Designing a minibinder against a nucleotidyltransferase domain

A phenylalanine stands out from a helix of the target, offering a flat, greasy ring in a neighborhood of polar and charged side chains. The target is a polymerase beta nucleotidyltransferase domain-containing protein from Candidatus Roizmanbacteria, and the binder is a helical miniprotein of 63 residues. Every structure and every verdict on binding here comes from computation, with no measurement behind it.

Target sequence: MYIGPFYFDTKEIFGKYPEVKLVYFFGSQAEGKAGPMSDYDFAIYFDEKTPKQKRFDLILKLNGILTSLFKTNQVDIVTLNDDVGSLLKYQAIKGKLIYHVEPYKMIAEPQVLNEYFDFQVFSKQHNL

Starting binder: SAEAKLAELRAVLEEVEDPLLKRVVRENLRRLRDYLRRDPGTSAVVAEGAQDQIEFARRNMAQ

That phenylalanine is the target's F117. The site also includes the target's nonpolar M106, P110, L113 and V121, polar Y90, N114 and Q120, and charged K94, K105, E109, D118 and K124. The binder meets them mainly with its second and third helices. Each step makes one or more swaps in the binder and is compared with the best design so far, initially the starting design.

Q: What does F56I, in the binder's third helix, do?

A: It is predicted to destabilize the complex severely. F56 lies against the target's M106, E109, P110 and L113, whereas the isoleucine variant cannot be placed reliably on the target. A shorter, branched side chain probably cannot cover this patch as a flat ring does. F56 stays.

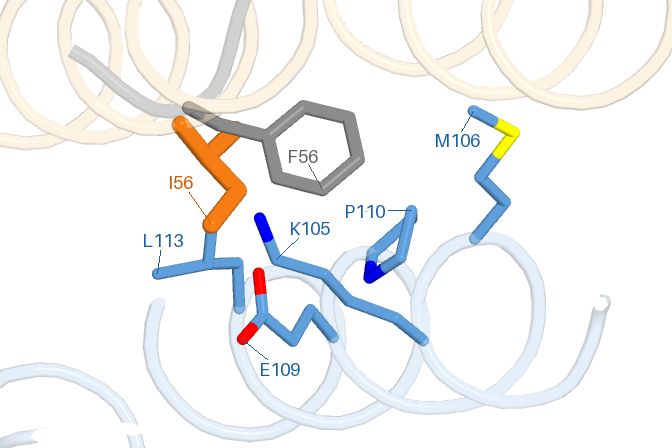
F56I beside the target's K105, M106, E109, P110 and L113, with the old side chain gray, the new one orange and target residues blue. Only one of the repeated predictions is pictured each time, with dashes for its possible hydrogen bonds; only those that persist from model to model count as bonds in the text.

Q: How does L21K/E55N, spanning the second and third helices, fare?

A: The pair underperforms in silico and is dropped. Binder L21 rests against target M106, and binder E55 forms a salt bridge with target K94; the variant has no dependable pose. Adding charge at a greasy contact or removing half an ion pair could each be costly, and this step cannot separate them.

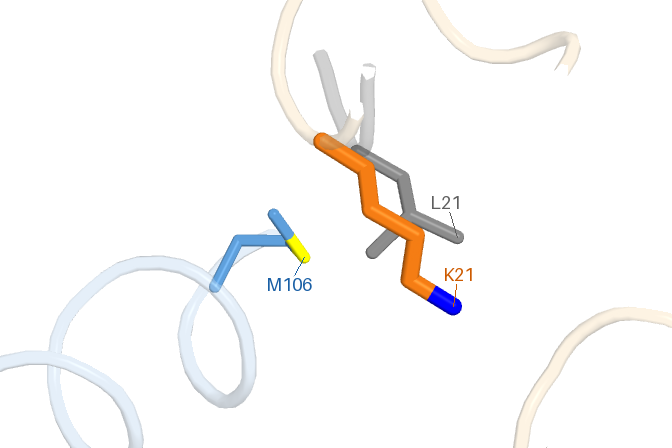
L21K near the target's M106.

Q: What about R59Y, late in the third helix?

A: Predicted affinity is lower. The arginine pairs with the target's E109, while tyrosine leans on the target's K105. Hydrogen bonds appear from binder N28 to target N114 and from binder D39 to target Q125, but apparently do not repay the lost salt bridge. R59 is retained.

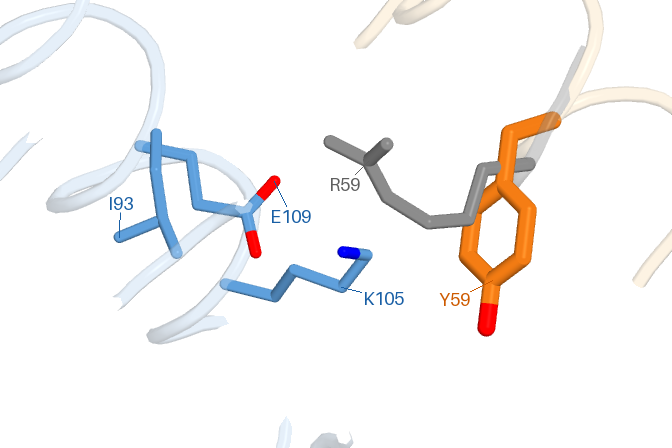
R59Y with the target's I93, K105 and E109.

Q: How does F56M compare with the third helix's original phenylalanine?

A: The calculation disfavors it, so it is set aside. Methionine still reaches the target's L113 but gives up M106, E109 and P110. Being hydrophobic seems insufficient here, since a slender, flexible chain lacks the ring's breadth.

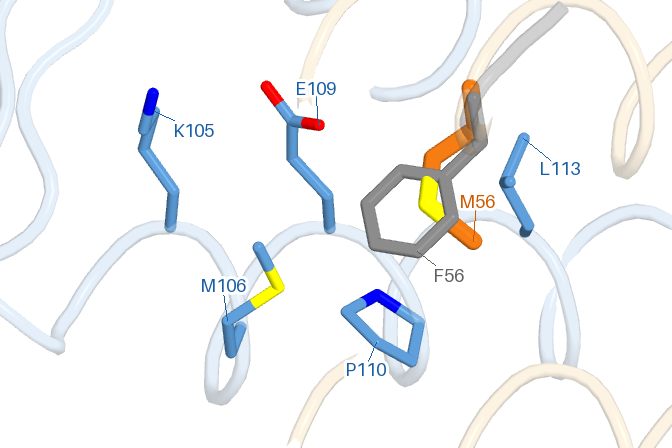
F56M among the target's K105, M106, E109, P110 and L113.

Q: And F56H, at the same position?

A: Predicted affinity is far lower, and F56 again stays. The phenylalanine's contacts, from target M106 to L113, give way to a pose too uncertain to interpret. Histidine is flat, but smaller and more polar. Taken with isoleucine and methionine, it suggests that this patch needs size, flatness and nonpolar character together.

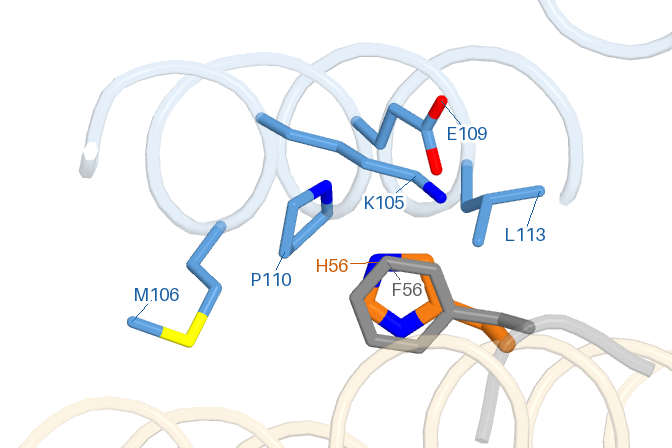
F56H facing the target's K105, M106, E109, P110 and L113.

Q: What happens with G41D, in the loop between the second and third helices?

A: The predicted affinity hardly moves. Glycine only grazes the target's K124, and so does aspartate. Opposite charges are nearby, but no salt bridge forms, and the swap is not adopted.

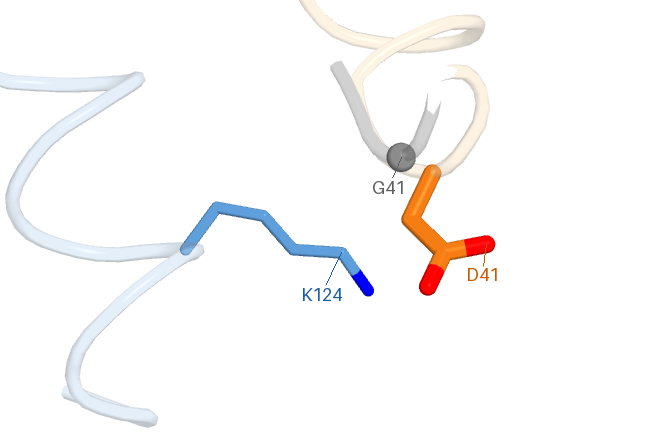
G41D near the target's K124.

Q: What comes of V46L, early in the third helix?

A: The calculation is essentially indifferent. Either side chain sits against the target's F117. Elsewhere, binder D39 gains a hydrogen bond to target Q125 and binder V45 reaches target V121, while binder R31 loses its hydrogen bond to target N114. The position seems to accept either aliphatic residue, and V46 remains.

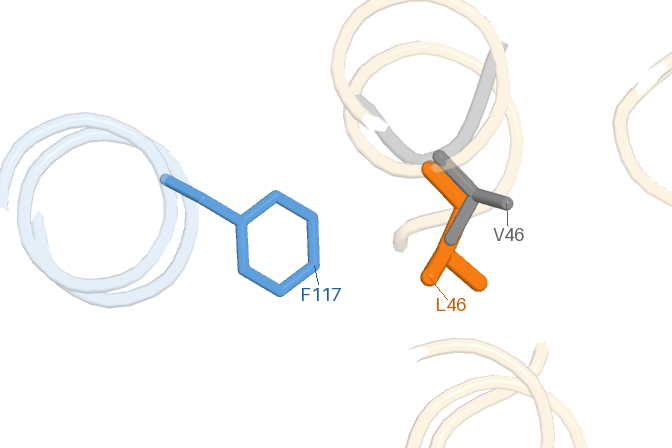
V46L against the target's F117.

Q: Next door, what does V45N do?

A: It is predicted to stabilize the complex and becomes the best design so far. Valine touches the target's F117 and Q120; asparagine touches F117 and V121. Binder N28 gains a hydrogen bond to target N114, and the backbone of binder G41 gains one to target K124, while binder E48 loses its bond to target Q120. A small polar residue may suit this partly exposed edge and let the binder settle slightly differently.

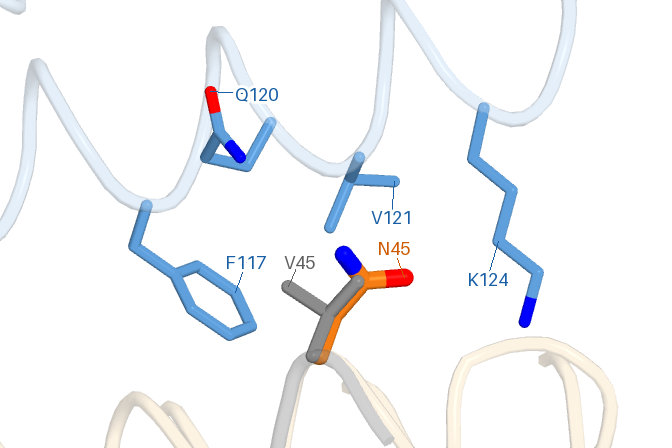
V45N with the target's F117, Q120, V121 and K124.

Q: With N45 in place, how does N28K in the second helix perform?

A: It underperforms in silico and is discarded. Lysine hydrogen-bonds to the target's N114 just as asparagine does, but binder N45 and V46 both lose contact with target F117. The longer, charged side chain may nudge the helices out of position, so preserving a local bond need not preserve the surrounding fit.

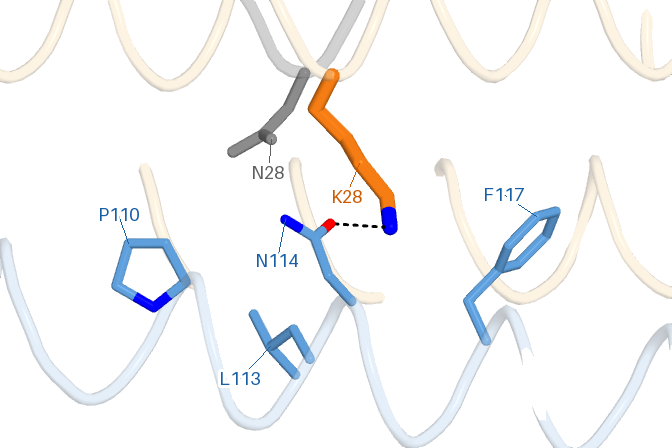
N28K amid the target's P110, L113, N114 and F117.

Q: Farther along the second helix, what is the effect of Y35K?

A: The calculation strongly disfavors it. In the best design so far, Y35 lies against the target's F117 and hydrogen-bonds to its D118; with lysine, no trustworthy pose emerges. One might expect lysine to pair with D118, but placing a charge beside the F117 ring may cost more than that offers. Y35 is kept.

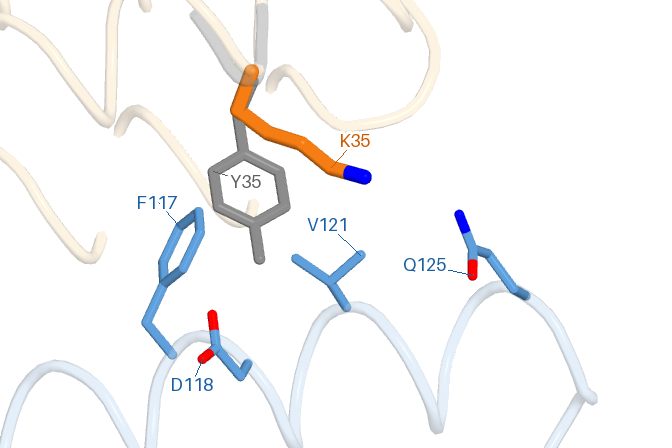
Y35K, laid onto the earlier design's pose, with the target's F117, D118, V121 and Q125.

Q: What follows from V12L/E48D, in the first and third helices?

A: Predicted affinity is higher, and both swaps are carried forward. Position 12 makes no consistent contact with the target as valine or leucine. Binder E48 only brushes the target's Y116 and Q120, and the shorter aspartate withdraws from them. The contacts do not explain the gain. Better packing within the binder is conceivable, but neither swap can be credited alone.

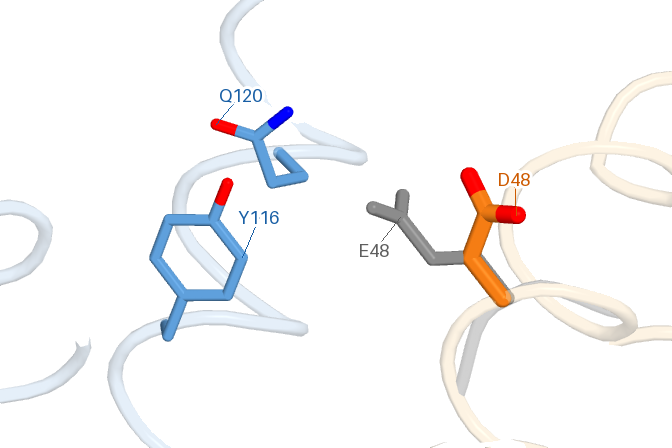
E48D near the target's Y116 and Q120.

Q: How does the updated design respond to E55D/F56M in the third helix?

A: The combination is predicted to destabilize the complex and is not kept. Aspartate, shorter than glutamate, loses the salt bridge to the target's K94. Methionine again touches only target L113, abandoning M106, E109 and P110. Since F56M is disfavored by itself in an earlier step, any added cost of E55D remains unclear.

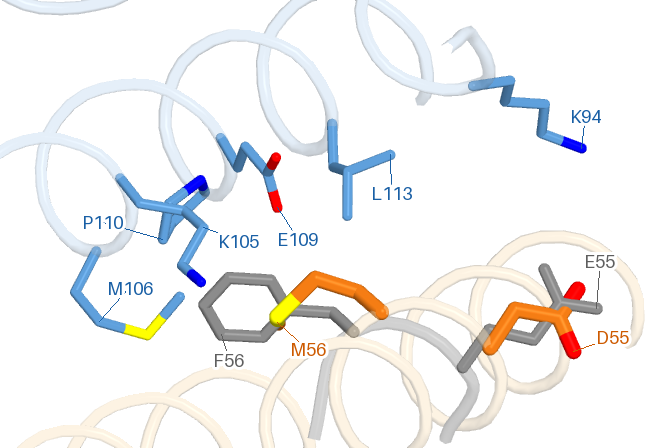
E55D/F56M with the target's K94, K105, M106, E109, P110 and L113.

Q: What does Q53Y, midway along the third helix, bring?

A: It outperforms in silico, giving a new best design so far. Glutamine merely skims the target's L113 and N114. Tyrosine lays its ring against target P110 and L113 and hydrogen-bonds to both N114 and the backbone of P110. Binder Q63 also regains a hydrogen bond to target K105. A nonpolar ring with a polar tip plausibly matches this spot, where greasy surface borders hydrogen-bonding groups.

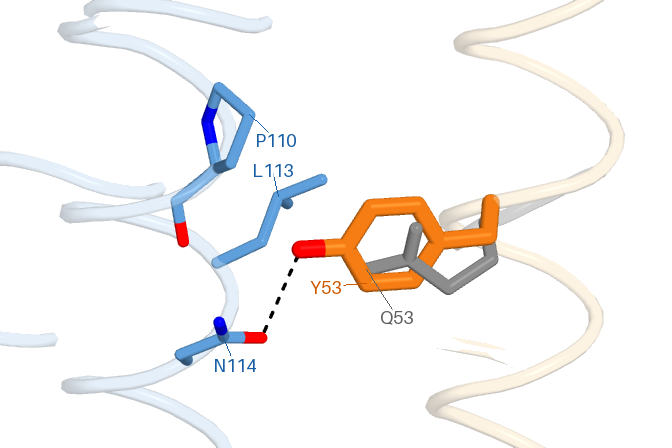
Q53Y alongside the target's P110, L113 and N114.

Q: Where does D52S/N60M, also in the third helix, lead?

A: To a much lower predicted affinity, so D52 and N60 stay. Serine keeps the aspartate's hydrogen bond to target Y90, but loses its packing against Y90 and L113 and its salt bridge to K94. Methionine touches target K105 and M106, without the asparagine's hydrogen bond to K105. Binder N45 and V46 also leave target F117, and binder Y53 stops packing against target P110. The loosening is widespread, and either swap or both could be responsible.

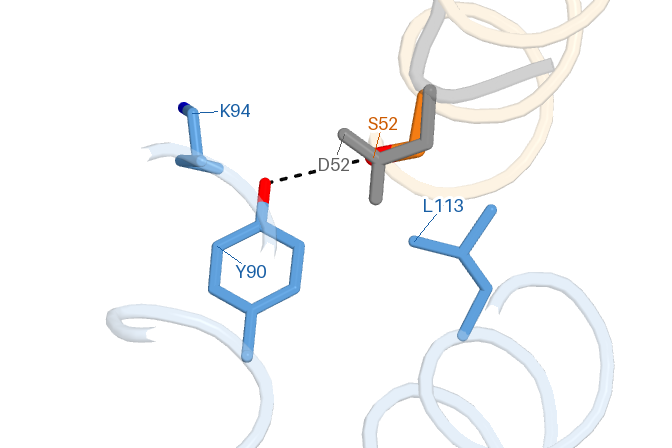
D52S with the target's Y90, K94 and L113.

Q: Back in the second helix, what does Y35Q do?

A: It performs about equally in silico and is not adopted. Tyrosine's steady contact in this design is with the target's F117; glutamine touches F117 and V121. Binder D39 gains a hydrogen bond to target Q125, while binder N45 loses F117 and binder Q63 loses its bond to target K105. A ring is apparently optional at position 35.

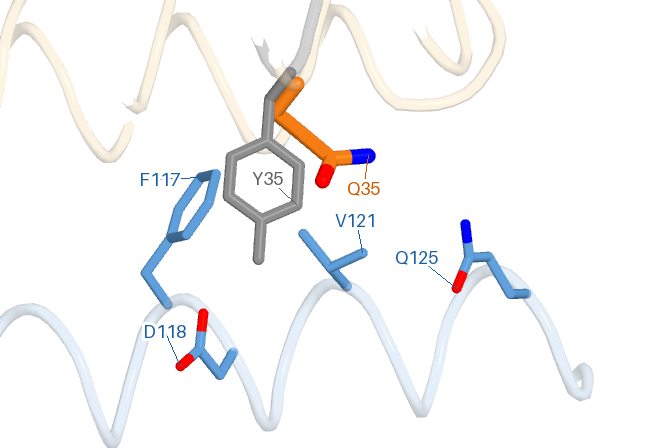
Y35Q beside the target's F117, D118, V121 and Q125.

Q: How does N45T, near the start of the third helix, compare?

A: Predicted affinity is about level, and N45 remains. Threonine keeps the contacts with target F117 and V121 and adds Q120, while binder Q63 loses its bond to target K105. Threonine resembles valine in shape yet performs like asparagine, which hints that polarity is useful here.

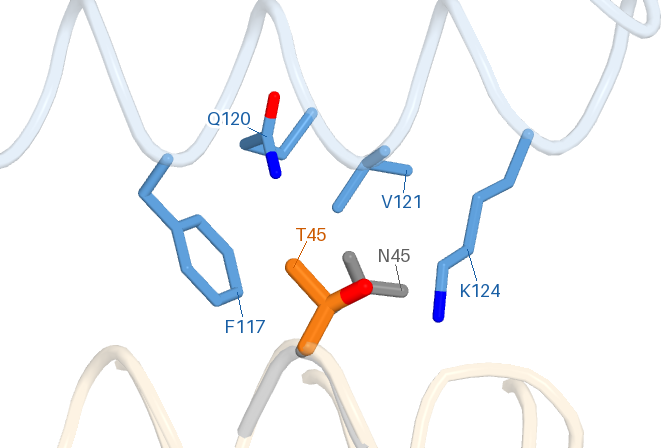
N45T among the target's F117, Q120, V121 and K124.

Q: One position earlier, what is the result of A44E?

A: The calculation shows no clear preference, so A44 stays. Alanine scarcely reaches the target's K124, whereas glutamate forms a salt bridge with it. An ion pair at the rim may gain little because water already satisfies both charges.

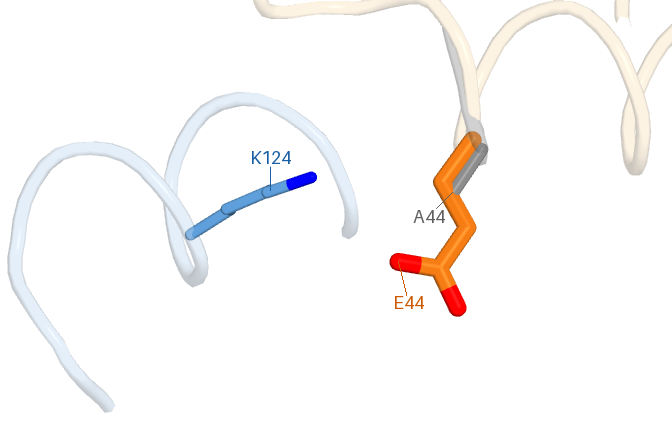
A44E near the target's K124.

Q: And what of Y35M in the second helix?

A: The predicted stability of the complex is much the same, and Y35 is retained. Methionine takes over the contact with target F117, while binder N45 loses F117 and binder Q63 loses its bond to target K105. Tyrosine, glutamine and methionine all serve here, which suggests that lysine's trouble, seen in an earlier design, is its charge.

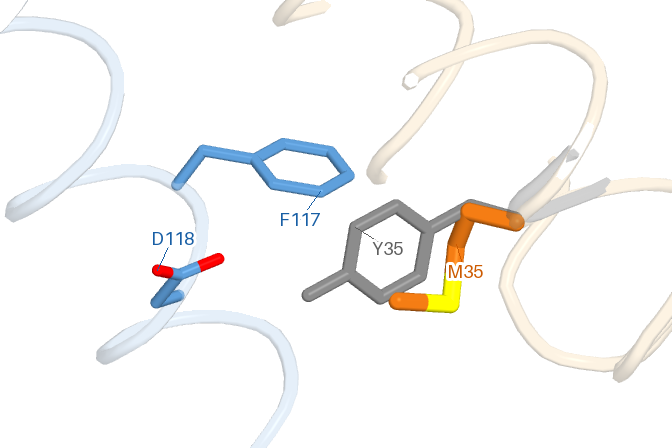
Y35M with the target's F117 and D118.

The best design overall carries V12L/V45N/E48D/Q53Y. It far outperforms the starting design in silico, and its interface is modelled with confidence.

Final binder: SAEAKLAELRALLEEVEDPLLKRVVRENLRRLRDYLRRDPGTSANVADGAQDYIEFARRNMAQ

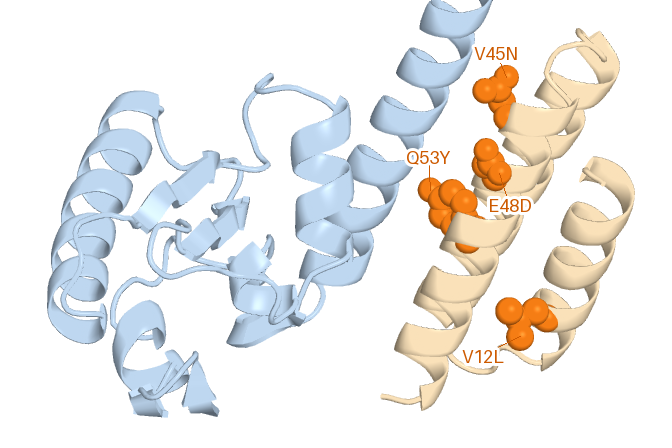
The whole final complex, with the target pale blue, the binder pale orange and the side chains that differ from the start as orange spheres.

What, then, does this target want? The predictions favor aromatic cover for its M106, P110 and L113 patch: phenylalanine at binder position 56 and a hydrogen-bonding tyrosine at 53, with binder L20, L21 and V24 alongside. Around the target's F117, where binder L32 also sits, they allow more freedom: valine or leucine at 46, asparagine or threonine at 45, and a sizeable uncharged residue at 35.

The favored design surrounds this core with matched polar partners. Binder R59 pairs with target E109, D52 and E55 with target K94, and R31 with target D118, while binder N28 bonds to target N114 and binder N60 to target K105. Of these, only R59 and N28 are tested singly. The predictions advise against isoleucine, methionine or histidine at 56, lysine at 28 or 35, tyrosine at 59, and the paired swaps that remove a salt bridge to K94. Extra negative charge near the target's K124 brings no predicted benefit.